# Fitting a minibinder to a Nocardia DUF3558 protein

One tryptophan stands out in the site we are looking at. It sits on a strand, in a surface that also offers tyrosines, glutamines and proline-bearing loops. The target is a DUF3558 domain-containing protein from Nocardia, possibly just one domain of it.

Here is the target: MKLISMAILAACLTAAGCTSENRPVTVEATTTVAPPFKPSSITHGQMCDAVLQFFGRELKVYEAGVYPLDNRDGTMDIGGHCPVRQGSIQIGYWQTRSDSSPDPAEGVKRFDETLDVSGRTVFVDDQRSDSTDGLSGVTLATRVGEFNTQFKIWQAYDGHKTRTEDGPLSISNSQVEAAARFIVEVTGHLDAGQW

And here is our starting minibinder, 83 residues long: MSERDEILEEIAKKVIKEIEKLIEELDEDEIEVLLEGDYERFVDSHFDMYYDLSDEQKELVKEVKEEVKEKLLEGRERKRRRR

This is the structural model for those sequences.
């Protein structure tokens, strides 16, 4: 906790120096293709660490991890993806992208529910009932600025159940609401380029 | 090639790189779990945000799944030989 607080504070304070590093350099005459998504000062690893904290703190999922990624300290050049596992089983994912990904509002057929989070729309595909083909859980999606984010949390998949301290995960309505606040908050930080 | 197609190709390359790194960390039994079907979910999760893939783009995803499966089979064989 204390070490994390010091690191976060130092990162926030040194992020102010990033504005002095952004002086224009030379490429104005030859650029033919826009970057695939908006640059962000938040790293892939920082985003995925926040996702893991959500699984642990809000869902009580123990020993959640992200599948090994090769660019934890890098920018999200084509997007950021956190495939979350418990043991060797994937239990969900987070994906955010700032360019060319479909706006969640355009996926109305896929998302048939909405939630309001401080004036921002979160689209929800609620499959928590066990009527699906061995798959149950929720998917949330939102757009903040140029960033689109999709967050999928599985209760179960093909006989495998996500485990919590209290037994198999059963996502409550309050946990869906917490996930909606979380997706808006983190996507908002990505858009702002700071925590 | 469109901007969307370029992005999907970059995602495909990233998925392959990630699976290669994952194989280095997993034991044989964990690779076997992925081969039983979880690799498809791993691949799909990288593309699931794109609601409107063309038939050609869906074929790219299927090709990625086949390559991931091949990598996992090769990785399983390497783990077996080291034992």

Every structure and every verdict on binding comes from computational prediction, with nothing measured. Each step edits the best design so far, which we call the template, and is compared with it.

## The first helix and the loop after helix 3

We begin with E18K+E25T+D52Y, which is predicted to bind far more weakly. The binder's Glu25 rests against the target's Pro68, while its Glu18 and Asp52 only graze the target's Pro68 and Pro102. The variant cannot be placed reliably, and these modest contacts do not explain why. We keep the starting design.

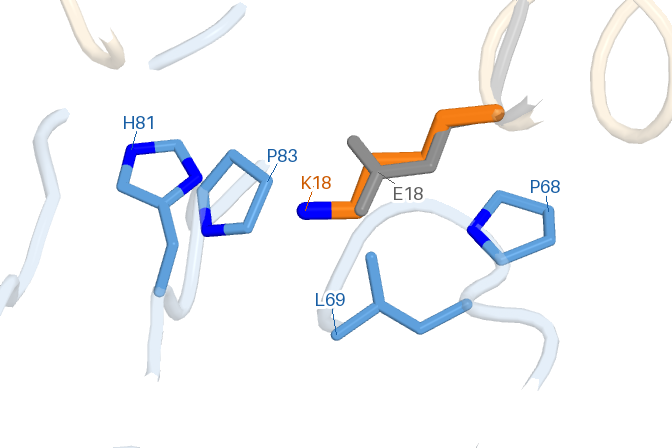
E18K on the template's pose near the target's Pro68, Leu69 and His81, with the old side chain gray, the new one orange and target residues blue. Throughout, dashed lines are the polar contacts of just the one model drawn; the text counts only contacts that most of the models share.

Next comes I11V+D48E+Y51R, and predicted binding is again far weaker, with no dependable pose. The binder's Ile11 is peripheral, but its Asp48 forms salt bridges with the target's Arg110 and Lys152. Its Tyr51 lies against the target's Pro102, Pro104, Gly107 and Phe111 and hydrogen bonds to Gln150. Arginine may suit that largely nonpolar patch poorly, and the longer glutamate may misplace its charge, but we cannot separate the effects.

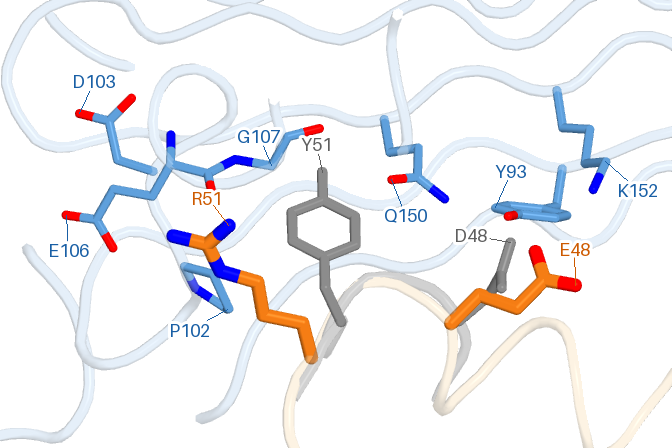
Y51R and D48E on the template's pose, with the target's Pro102, Gly107, Gln150 and Lys152.

With E10I+V33N+Y50I, the design is predicted to bind more weakly. The binder's new Ile10 brushes the target's Ile78, and its Asn33 gains a hydrogen bond to the target's Ser88. Ile50 still meets the target's Pro102 but lacks the tyrosine's hydrogen bond to Arg97. The pose shifts, and the binder loses contacts with the target's Tyr67 to Leu69, which may outweigh the gains.

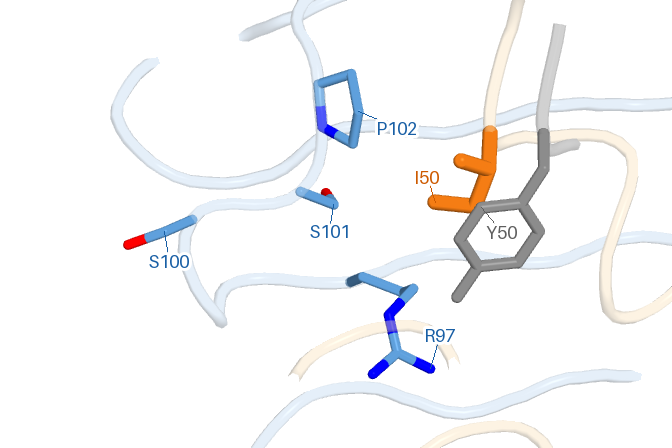
Y50I beside the target's Arg97, Ser101 and Pro102.

## Helix 2

The single edit E30L gives far weaker predicted binding. The binder's Glu30 sits against the target's Ser88, and with leucine there, no trustworthy complex emerges. Perhaps this spot wants a polar side chain, although that one contact hardly accounts for so large a drop.

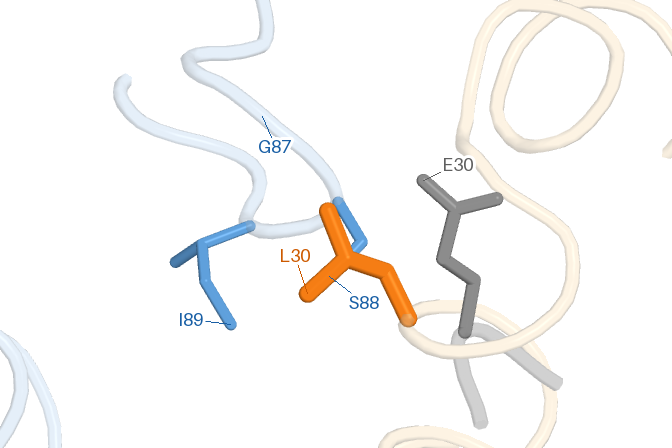
E30L on the template's pose, next to the target's Gly87, Ser88 and Ile89.

## Helix 3 and its surroundings

Now take H46P. This design is predicted to bind more tightly, and it becomes the template. The binder's His46 leaned on the target's His81 and made a backbone hydrogen bond to Gln95. Proline instead meets the ring of the target's Tyr93, while the binder's Ser45 takes over the backbone bond to Gln95 and reaches Lys152. Proline usually disturbs a helix, but here, near the helix's end, it may seat its neighbor better.

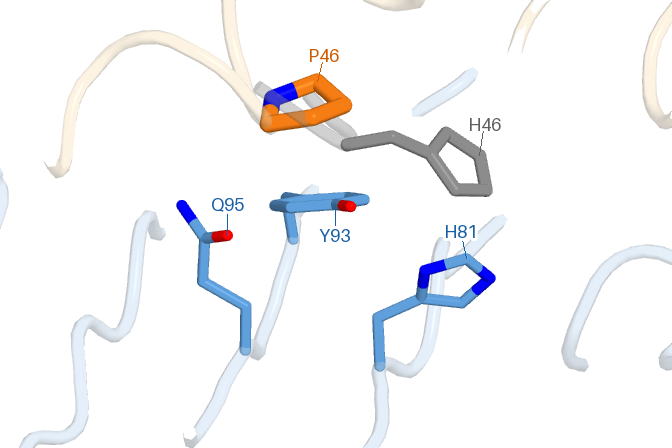
H46P among the target's His81, Tyr93 and Gln95.

E70K leaves predicted binding essentially unchanged. This binder position is on helix 4, and neither glutamate nor lysine makes lasting contact with the target, so the charge reversal probably has little to act on. We do not carry it forward.

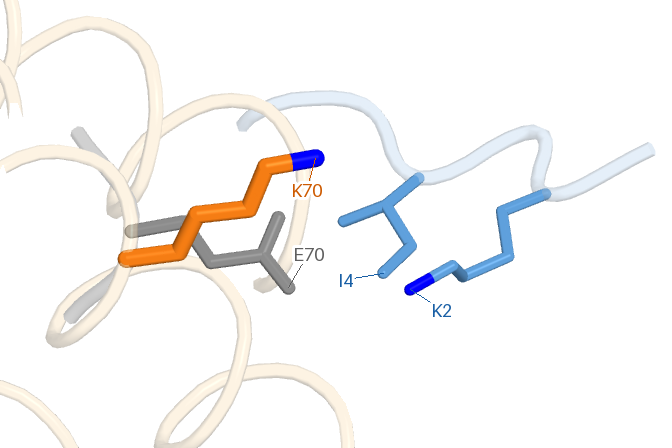
E70K, shown with the target's Lys2 and Ile4.

When we make Y51K, the binder is predicted to bind far more weakly and has no reliable placement. This time the tyrosine is edited alone. Its ring had covered the target's Pro102, Pro104, Gly107, Arg110 and Phe111. Lysine offers no flat face and would bring a positive charge close to that arginine, and both probably count against it.

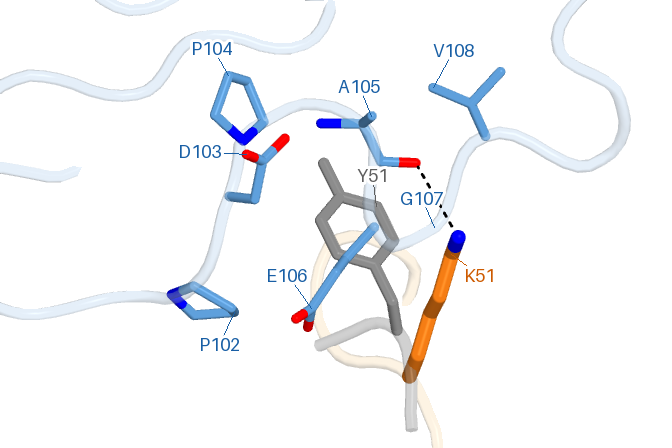
Y51K beside the target's stretch from Pro102 to Val108.

For P46E+D52L+E70K, the prediction is weaker binding. The binder's Glu46 keeps contact with the target's Tyr93 and adds hydrogen bonds to it, to His81 and, through the backbone, to Gln95. Leu52 only skims the target's Glu106, Lys70 stays clear, and the binder's Phe42 leaves the target's Tyr67. Notice that extra hydrogen bonds do not guarantee a better prediction. Losing the proline is a plausible cause, though Leu52 may contribute.

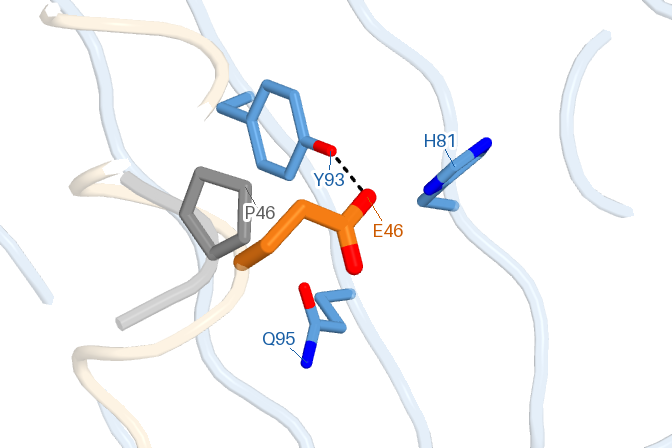
P46E with the target's His81, Tyr93 and Gln95.

F42R is predicted to bind far more weakly. In the template, the binder's Phe42 rests on the target's Tyr67. In the variant the pose shifts: Arg42 hydrogen bonds to the target's Gln127, and the binder's Leu22 comes away from the target's Pro68. We can infer that the original spot prefers a nonpolar side chain to a positive charge.

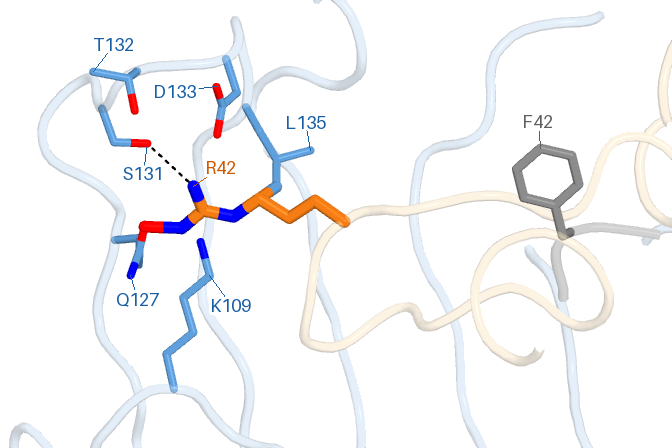
F42R, with the old binder overlaid on the new pose, near the target's Gln127, Thr132 and Asp133.

Then we have K14R+D38N+F42M, which is predicted to bind more tightly and takes over as the template. The binder's Lys14 scarcely reached the target's His81, whereas Arg14 lies against it and hydrogen bonds to Tyr93. The binder's Asp38 was similarly marginal, but Asn38 nestles against the target's Ile89 and Tyr157 and bonds to the backbone of Gln90. Met42 keeps the nonpolar contact with the target's Tyr67 and also lies along Gln90. All three look useful, so the credit goes to the set.

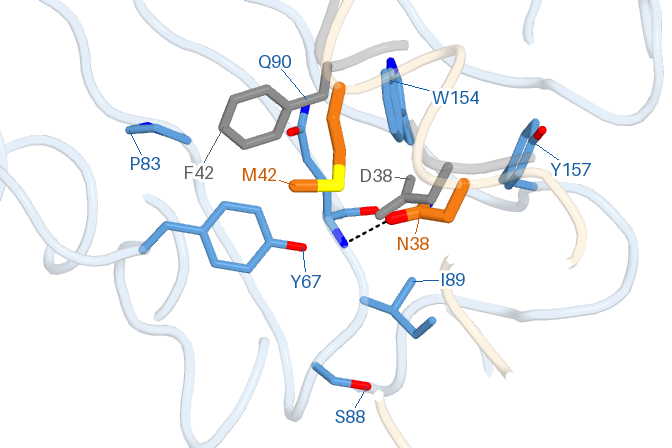
D38N and F42M with the target's Tyr67, Ile89, Gln90 and Tyr157.

Predicted binding is far weaker for N38D+M49N+Y50R, and the pose moves. Back as aspartate, binder position 38 loses its bond to the target's Gln90 backbone and only grazes its neighbors. The binder's Met49 had lain across the target's Gln95, Asn148 and Thr149, while Asn49 bonds to Arg110 instead. Arg50 meets the target's Gln150, where tyrosine had met Pro102. The loop may need its large uncharged side chains, but the blame cannot be divided.

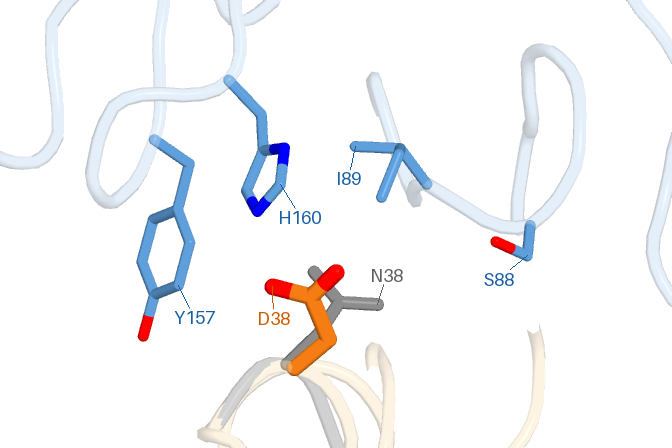
N38D, with the old binder overlaid on the new pose, beside the target's Ser88, Ile89, Tyr157 and His160.

## Along helix 1

K21E is predicted to bind about as well as the template. The binder's Lys21 touches the target's Pro68 and bonds to the backbone of Leu69, while glutamate gives way to a backbone-mediated bond with Tyr67. This edge seems to accept either charge, and the lysine stays.

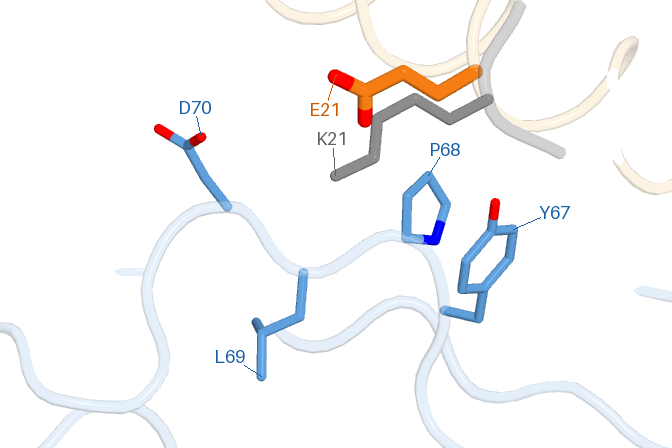
K21E along the target's Tyr67, Pro68, Leu69 and Asp70.

With E25M, predicted binding also holds steady. The binder's Glu25 touches the target's Pro68 and forms a salt bridge with Arg85, and methionine keeps neither contact. Exposed salt bridges often add little because water competes for both charges, which may be the case here. We retain Glu25.

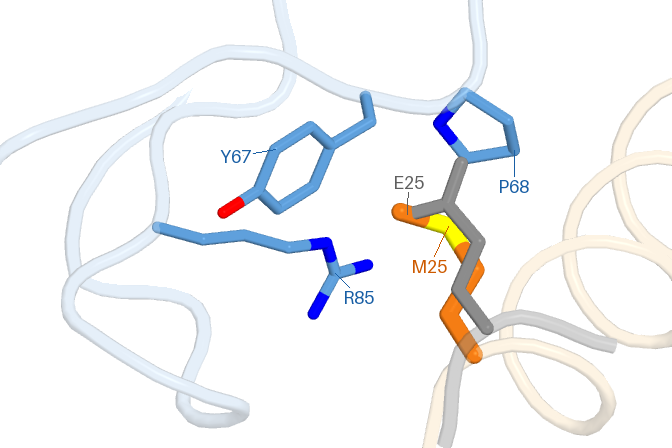
E25M near the target's Tyr67, Pro68 and Arg85.

I7L makes no real difference to predicted binding. The binder's Ile7 rests against the target's Arg97, whereas leucine just brushes that residue and Ser100. Loosening this contact apparently costs little, and the template stands.

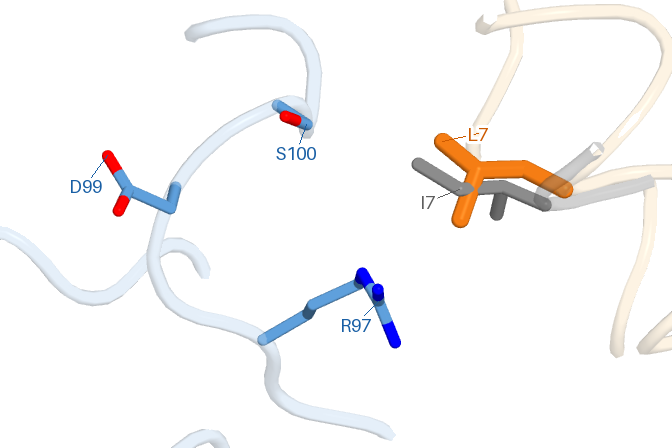
I7L next to the target's Arg97, Asp99 and Ser100.

## Across the strands and the proline patch

The combination R14Q+M42G+Y51N is predicted to bind far more weakly, with no credible pose. It removes the binder's arginine from the target's His81 and Tyr93, its methionine from the target's Tyr67, and its tyrosine from the patch around the target's Pro102. Every replacement is smaller, and glycine can also loosen helix 3, so several losses probably add up.

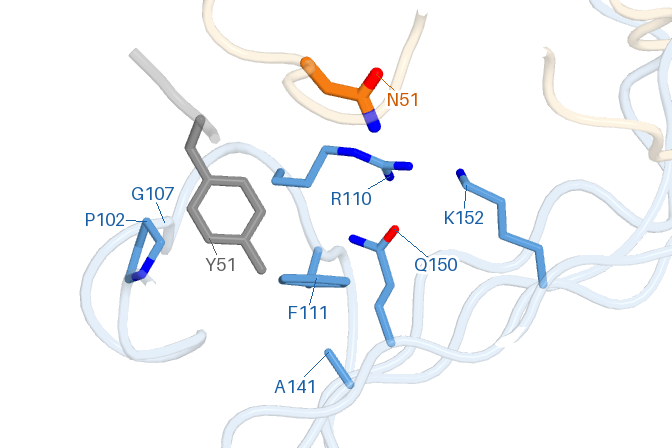
Y51N on the template's pose, with the target's Pro102, Arg110, Phe111 and Gln150.

For E25Y+E36H+N38H, we predict roughly unchanged binding. The binder's Tyr25 gives up the glutamate's contacts, and position 36 stays at the fringe, brushing the target's Asp158 instead of His160. The binder's His38 preserves the bond to the target's Gln90 backbone and sits against Trp154 and Tyr157. Histidine thus seems able to stand in for asparagine, but we carry none of these edits forward.

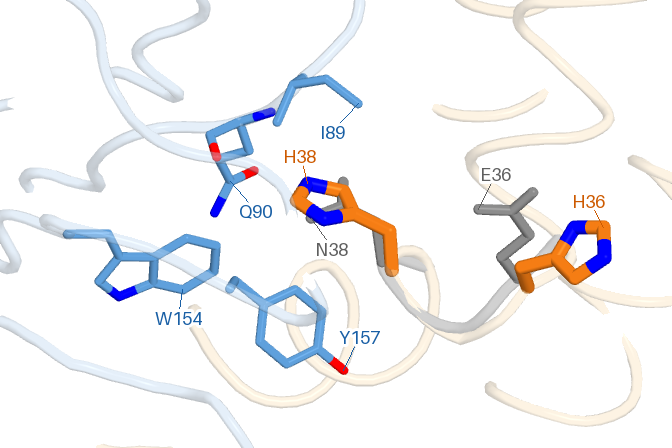
N38H and E36H, with the old binder overlaid on the new pose, near the target's Gln90, Trp154 and Tyr157.

Y51G is predicted to bind more weakly. Glycine leaves the target's proline patch without a steady partner at this position, and elsewhere the binder's Arg41 comes off the target's Trp154. The drop is milder than with lysine, although that edit was made on an earlier template. Together they suggest that the ring matters and that a positive charge does further harm.

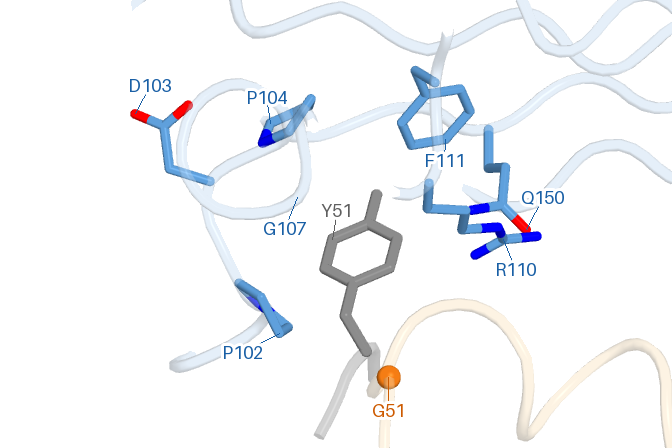
Y51G facing the target's Pro102, Pro104, Arg110 and Phe111.

With P46M+D48Q+M49L, the design is predicted to bind far more weakly. The binder's Met46 still touches the target's Tyr93, and Leu49 stays on Gln95 while trading Asn148 and Thr149 for Arg97 and Gln150. The binder's Gln48 keeps its backbone bond to the target's Gln150 but, being neutral, loses the salt bridges to Arg110 and Lys152. That is the most obvious chemical loss, though removing the proline may matter too.

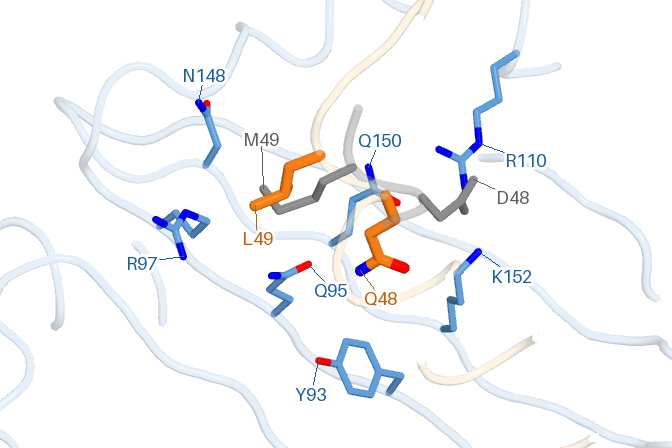
M49L and D48Q with the target's Gln95, Arg110, Gln150 and Lys152.

## The whole interface

The best design overall carries K14R+D38N+F42M+H46P. It is predicted to bind far more tightly than the starting design, with a confidently modelled interface.

Its sequence is: MSERDEILEEIAKRVIKEIEKLIEELDEDEIEVLLEGNYERMVDSPFDMYYDLSDEQKELVKEVKEEVKEKLLEGRERKRRRR

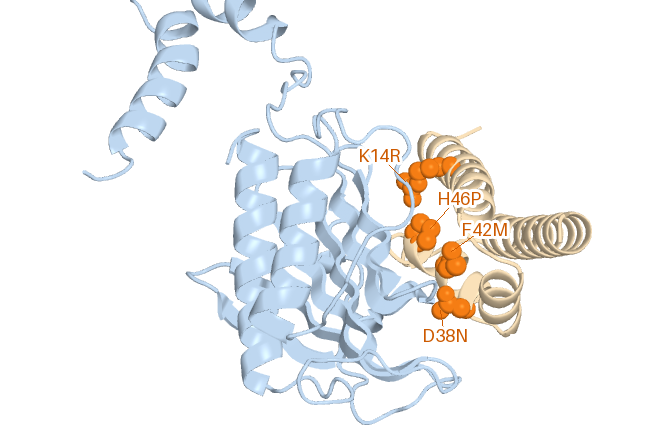
The final complex, with the target pale blue, the binder pale orange and side chains that differ from the start as orange spheres.

So what does this target want? The predictions favor an interface carried by the binder's helix 3 and the loop after it. Keep an aromatic Tyr51 over the target's Pro102, Pro104 and Phe111, Pro46 against the target's Tyr93, and a nonpolar residue at 42, methionine or phenylalanine, against the target's Tyr67. Glu30 is worth keeping too, though its role is unclear.

With less certainty, because they changed only in groups, the predictions favor Asp48 facing the target's Arg110 and Lys152, Met49 and Tyr50 in the loop, and Arg14 by the target's His81 and Tyr93. At 38 they favor asparagine or histidine, able to bond to the target's Gln90 backbone. The binder's Arg41 covers the target's Trp154, but was never edited.

Binder positions 7, 21, 25 and 70 tolerate the substitutions tried. What the predictions disfavor is a positive charge at 42 or 51, removal of the ring at 51, and leucine at 30.